# Substitutions in a minibinder against an Actinomycetes polyisoprenoid-binding protein

The target is a polyisoprenoid-binding protein from Actinomycetes.

Target sequence: MTTATAVTTGTWTLDPTHTEIGFTVRHLIGKVRGKFTGFEGAVVTAEDLSASSVTVEVDLSTIDTGTAGRDEHLRSADFFGVESSPTMTFVSTGVVQKSATDFVVTGDLTIRGISKSVELATEFLGEGGDPWGGTRVGVEATTQISRKEFGIDFNMPVEGSDKLMIGDKISIHINAEAVLQA

Starting binder sequence: SRRERRRYRRLYRRFRRNFRRFRRIFRRLFRQYRRGEISYRELYQRFFREGQRVVRRDLGIRPGSRDWLIMAGFLTDFAYEMLSEMRREERQ

Structure prediction before any mutation:
Amino acid sequence: MTTATAVTTGTWTLDPTHTEIGFTVRHLIGKVRGKFTGFEGAVVTAEDLSASSVTVEVDLSTIDTGTAGRDEHLRSADFFGVESSPTMTFVSTGVVQKSATDFVVTGDLTIRGISKSVELATEFLGEGGDPWGGTRVGVEATTQISRKEFGIDFNMPVEGSDKLMIGDKISIHINAEAVLQA
Amino acid sequence: SRRERRRYRRLYRRFRRNFRRFRRIFRRLFRQYRRGEISYRELYQRFFREGQRVVRRDLGIRPGSRDWLIMAGFLTDFAYEMLSEMRREERQ
């Protein structure tokens, strides 16, 4: 018996209008949420899905937390340093199928010129047609990273506490659709 | 929880009574930043430090307490809203 996943083999282009690349970071007892609105990417599906690949490039200047002042600070040298490092990239290095719907996609995440291997816990949501004869796939993926590992160490001491204002762990959540290329 | 939200609201009202002081601090530091006297990094770090001083001395909230942690969050949010305001003023 095989673990069958019904996915067309081919090259798929990430659809930015039906994709959200979001994140959260803890601020003491609260959380800050944001997303990136400018990105592009591709998925190549192989007949053996374990041989598939993913590449994504994110325009870091498009960070959106809903507060213009915070977004400006996040773009600055204290955080992403967009002027000198305008993009974040993910290039897959491996895919492991856990079930018909669950995959682990490992790849190199590069921020500020620093690359770290990360694992995306990935759920395949399905393949289907669209109204214009195109074919789409949907996926959901999550991971966690340490911002300090990418040289992003800005913080502010909280008096009378061993805590710093901004948490190190960044939770990343992706809801994506991709369209099969002709 | 409901209890946690009531605590936040009470503390926010106390924070809000000092908006004029926090605004004056941020505006002074922002002008120093624009004149090149302090860095962008220092603008936020000094505001946070001075803001905590106000919370301790004028609001009587003890450093390290749960209320203090909530106030620290309010200071950070306030700084980013003030930066947004200052940038809008620069465009006018």

All structures and outcomes here are computational predictions, and none has been checked by experiment.

## Round 1: Gly73→His

Gly73→His, in the binder's third helix, leaves predicted binding about the same. Glycine only grazes the target's Met165, and histidine adds a faint touch on the target's His27. Elsewhere, binder Tyr44 settles against target Phe154, with no evident benefit. The starting design remains the incumbent.

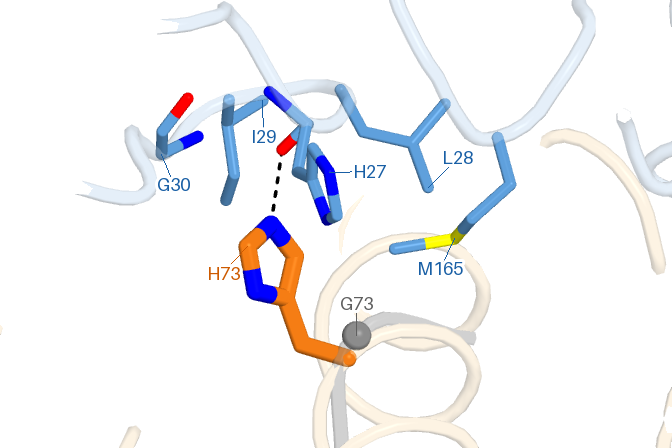
Gly73→His, with the old residue in gray, the new one in orange, and target His27, Leu28, Ile29 and Met165 in blue. Each close-up shows one of several predicted models, with close polar atoms joined by dashes; the text follows the consensus of the predictions, so the two can differ.

## Round 2: Pro63→Ala

Pro63→Ala, in a binder loop, is expected to hurt and is dropped. Both residues rest against the target's Glu159, so the contacts do not explain the loss. Proline's rigid ring may help hold the loop in shape.

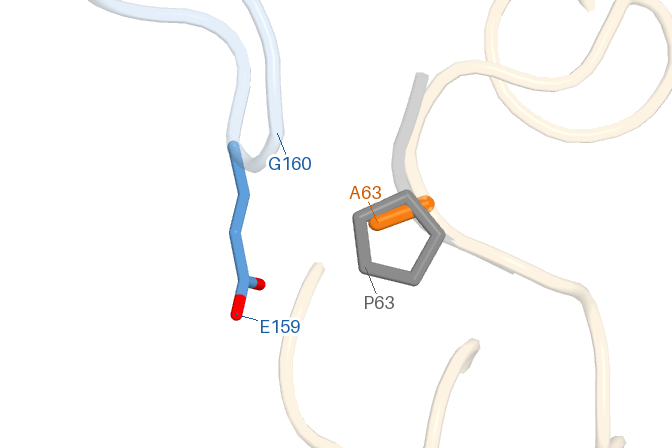
Pro63→Ala beside target Glu159 and Gly160.

## Round 3: Tyr44→Phe

Tyr44→Phe, in the second helix, comes out ahead in the prediction. Tyrosine lies against the target's His73, while phenylalanine meets both His73 and Phe154. Removing the hydroxyl keeps the aromatic ring and may spare the cost of burying a polar group between these side chains. This design becomes the incumbent.

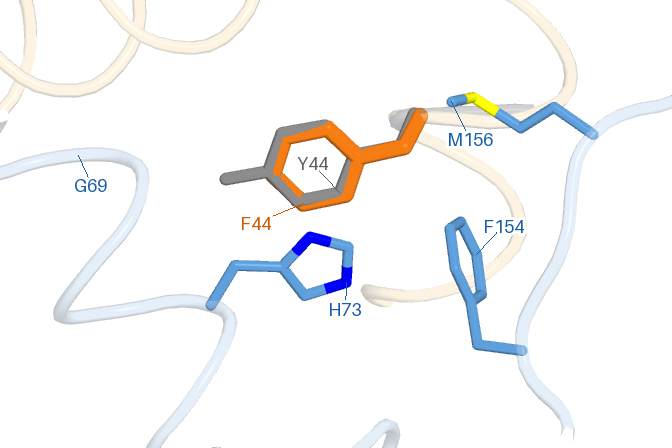
Tyr44→Phe with target Gly69, His73, Phe154 and Met156.

## Round 4: Gly73→His

Repeated on the incumbent carrying Phe44, Gly73→His is again predicted to be harmless. Like glycine, histidine only brushes the target's Met165, so the added ring appears to find nothing useful to do. Glycine stays.

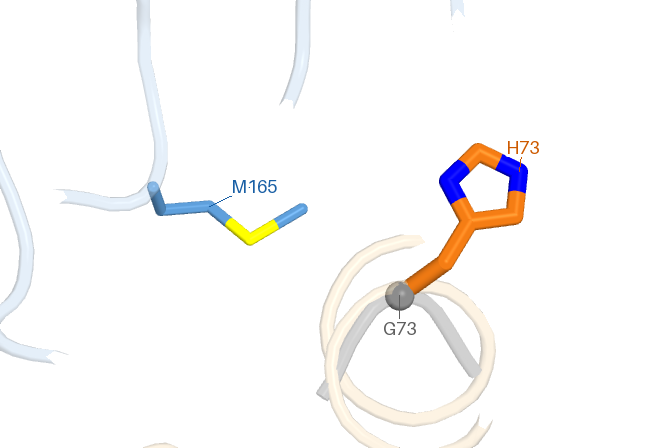
Gly73→His near target Met165.

## Round 5: Thr76→Leu

With Thr76→Leu in the third helix, predicted binding holds level. Threonine skims the target's His27, Met156 and Met165, whereas leucine makes fuller contact with the methionines. A nonpolar side chain suits those neighbours, but the closer fit brings no predicted gain and is not carried forward.

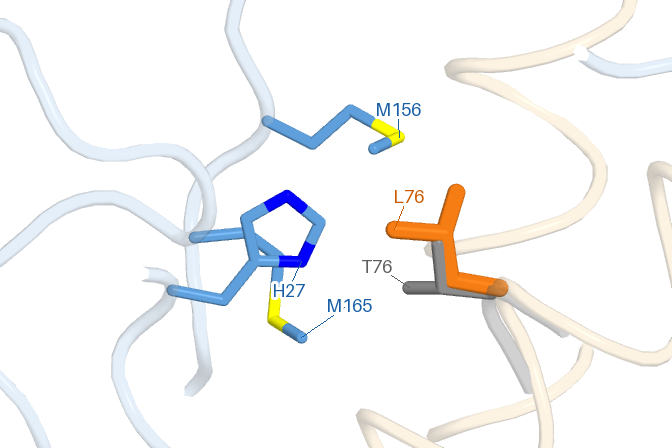
Thr76→Leu facing target His27, Met156 and Met165.

## Round 6: Arg87→Gln

Arg87→Gln, late in the third helix, gives a poorer predicted binder. Arginine lies along the target's Glu72 and forms a salt bridge with it, while the shorter, neutral glutamine scarcely reaches it. Binder Tyr40 and Leu83 also lose their hold on Glu72, which suggests that the arginine positions the glutamate for its other partners. Arg87 is retained.

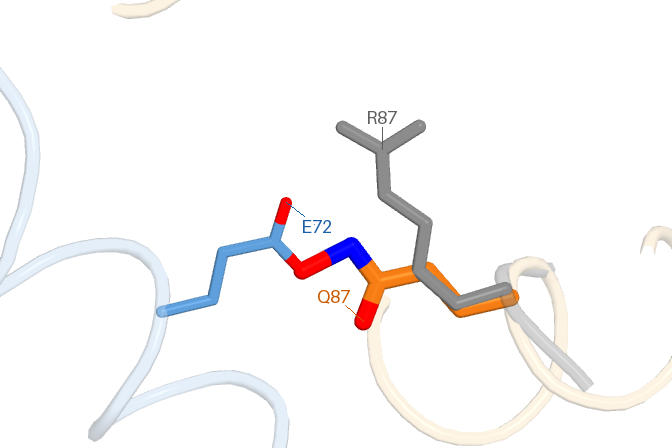
Arg87→Gln opposite target Glu72.

## Round 7: Gly64→His

The loop substitution Gly64→His makes little difference to the prediction. Glycine lightly touches the target's Glu159 and Gly160, and histidine grazes only Gly160. Binder Pro63 no longer rests on Glu159, apparently at little cost. The incumbent stands.

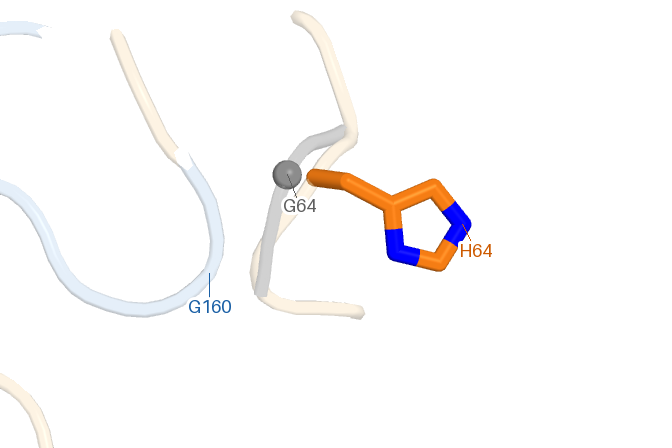
Gly64→His next to target Gly160.

## Round 8: Leu69→Phe

Leu69→Phe, early in the third helix, comes out even in the prediction. In the incumbent, leucine leans on the target's Ile29. Phenylalanine also spreads across target Leu28, Val158 and Lys163, while binder Pro63 loses its contact with target Glu159. Covering more surface here yields no net advantage, and the substitution is set aside.

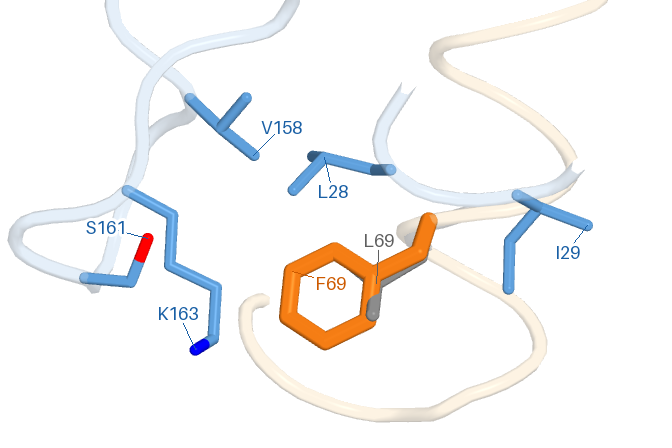
Leu69→Phe among target Leu28, Ile29, Val158 and Lys163.

## Round 9: Ala72→Phe

Predicted binding is weaker with Ala72→Phe in the third helix. Alanine hardly reaches the target's Met165, whereas phenylalanine presses on Val158 and Met165. Meanwhile, binder Arg41 loses its salt bridge to target Asp153, and binder Gln45 loses both its contact with target Phe154 and its hydrogen bond to the Asn155 backbone. The bulky ring probably displaces this target loop. Alanine stays.

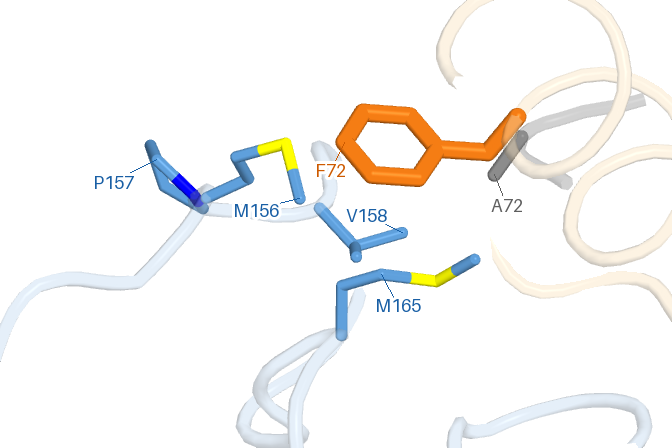
Ala72→Phe with target Met156, Pro157, Val158 and Met165.

## Round 10: Tyr80→Val

Tyr80→Val, in the third helix, comes out far behind in the prediction. Tyrosine covers Gly69, Arg70 and His73 on a target helix and hydrogen-bonds to His73. Valine contacts target Thr67, Gly69 and Arg70 but gives up His73, and a new contact between binder Thr76 and target Met165 does not compensate. Both the ring's reach and its hydroxyl may matter, though this substitution cannot separate them. Tyr80 is kept.

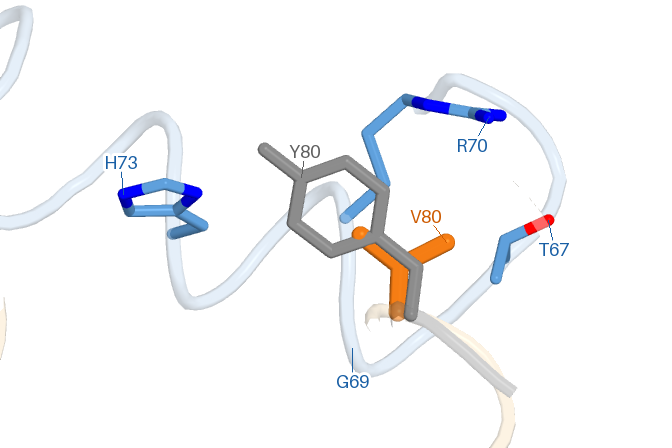
Tyr80→Val against target Thr67, Gly69, Arg70 and His73.

## Round 11: Phe48→Tyr

Phe48→Tyr, in the second helix, is predicted to be harmful and is discarded. Phenylalanine nestles among the target's Met156, Pro157, Val158 and Met165, while tyrosine keeps only Met156. Hydrogen bonds from binder Gln45 and Gln52 to the target backbone at Asn155 and Pro157 also disappear. This nonpolar patch seems to have neither room nor a partner for a hydroxyl.

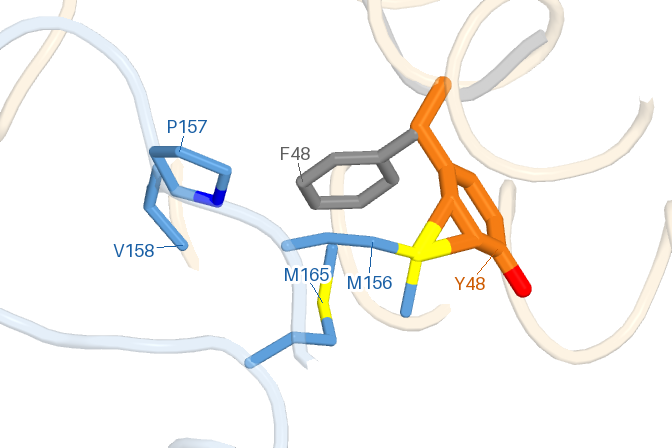
Phe48→Tyr among target Met156, Pro157, Val158 and Met165.

## Round 12: Tyr40→Leu

Tyr40→Leu, in the second helix, is expected neither to help nor to hurt. Tyrosine hydrogen-bonds to the target's Glu72 and sits against Glu72, His73 and Ser76, of which leucine retains only His73. Binder Arg41 trades its packing against target Asp78 for a backbone hydrogen bond, and binder Thr76 meets target Met156. Either these shifts compensate or the lost contacts contribute little. The incumbent keeps tyrosine.

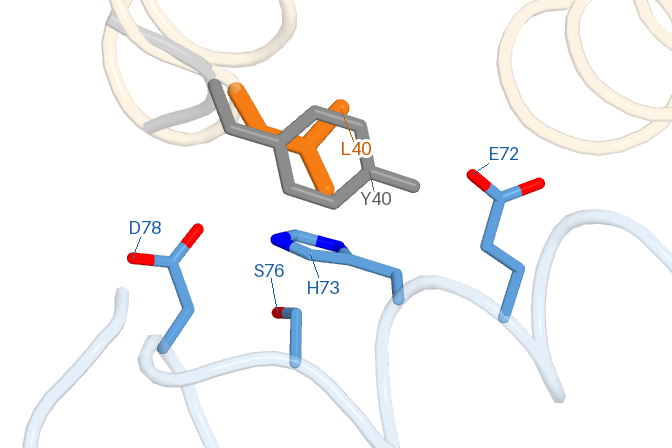
Tyr40→Leu beside target Glu72, His73, Ser76 and Asp78.

## Round 13: Arg87→Tyr

Arg87→Tyr makes a much poorer predicted binder. Tyrosine still lies against the target's Glu72 but cannot form the salt bridge. Binder Tyr40 and Leu83 again part from Glu72, although binder Arg41 gains a backbone hydrogen bond to target Asp78. Together with the glutamine result, this points to a need for positive charge that bulk cannot satisfy. Arginine stays.

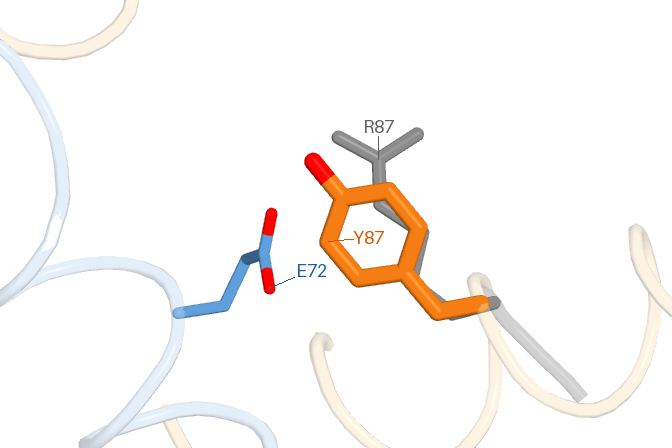
Arg87→Tyr opposite target Glu72.

## Round 14: Asp77→Tyr

Asp77→Tyr, in the third helix, is expected to hurt. Aspartate forms a salt bridge with the target's Arg70, which tyrosine only brushes. The lost charge pair is the likely cause, and the incumbent is unchanged.

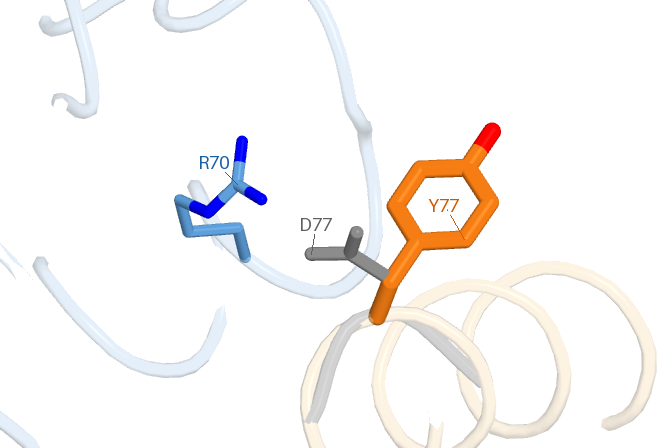
Asp77→Tyr near target Arg70.

## Round 15: Leu69→Glu

Predicted binding is stronger with Leu69→Glu. Glutamate preserves leucine's contact with the target's Ile29, adds Leu28 and forms a salt bridge with Lys163. Phenylalanine also reaches these target residues in round 8 without a gain, so the charge is the likeliest source of the benefit. Glu69 joins Phe44 in the new incumbent.

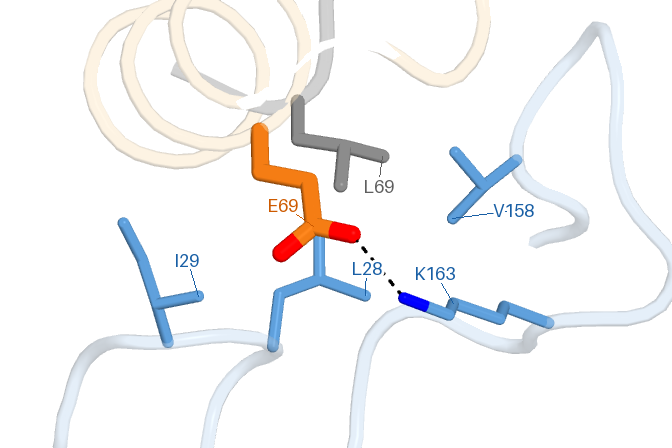
Leu69→Glu with target Leu28, Ile29, Val158 and Lys163.

## Round 16: Glu69→Asp

Glu69→Asp is predicted to be harmless. The shorter acid lets go of the target's Ile29 but keeps the Leu28 contact and the salt bridge to Lys163. This supports the idea that charge matters more than length here. With no gain, glutamate is retained.

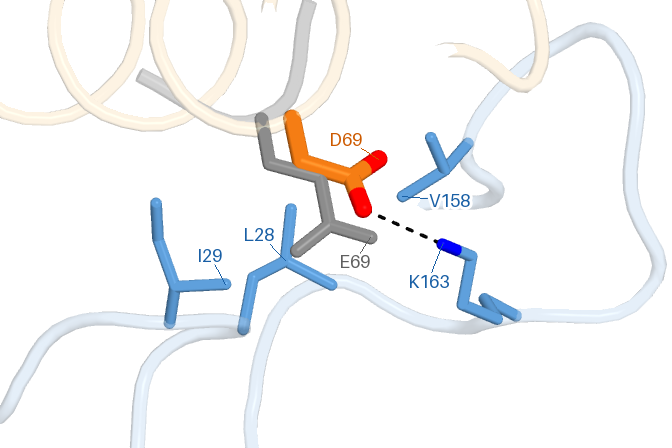
Glu69→Asp with target Leu28, Ile29, Val158 and Lys163.

## The final design

The best design is Tyr44→Phe + Leu69→Glu. It comes out far ahead of the start in the prediction, and its interface is modelled with confidence.

Final binder sequence: SRRERRRYRRLYRRFRRNFRRFRRIFRRLFRQYRRGEISYRELFQRFFREGQRVVRRDLGIRPGSRDWEIMAGFLTDFAYEMLSEMRREERQ

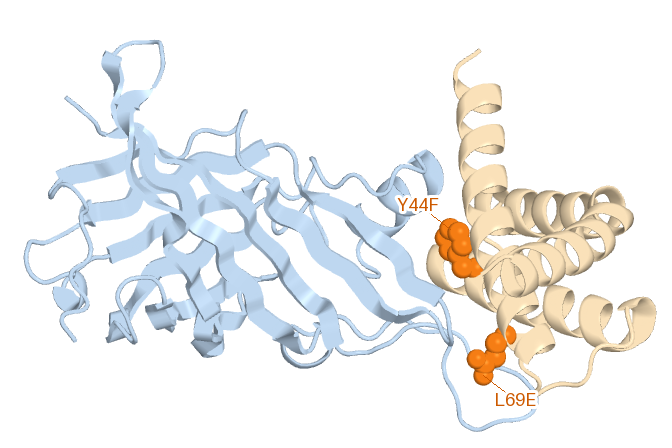
The final complex, with the target in pale blue, the binder in pale orange, and binder Phe44 and Glu69 as orange spheres.

## What this target wants from a binder

The predictions favor opposite charges for the target's charged side chains: binder Arg87 for target Glu72, binder Asp77 for target Arg70, and either acid at binder position 69 for target Lys163. Binder Arg41 also pairs with target Asp78 and Asp153, and binder Arg56 with target Glu159, though neither position is tested by substitution.

They also favor aromatic rings matched to their surroundings. Binder Tyr80 suits the target helix, where it can hydrogen-bond to His73. Binder Phe48 suits the nonpolar patch of target Met156, Pro157, Val158 and Met165. Phenylalanine is preferred at binder position 44 too, beside target His73. Its contact with target Phe154 is absent from the final model, so shedding the hydroxyl may be what counts.

Binder positions 40, 64, 73 and 76 tolerate the replacements tried, without a predicted gain. In the binder, the predictions argue against neutralizing Arg87 or Asp77, shrinking Tyr80, adding a hydroxyl to Phe48, exchanging Pro63 for alanine, and crowding the target loop with a large ring at position 72.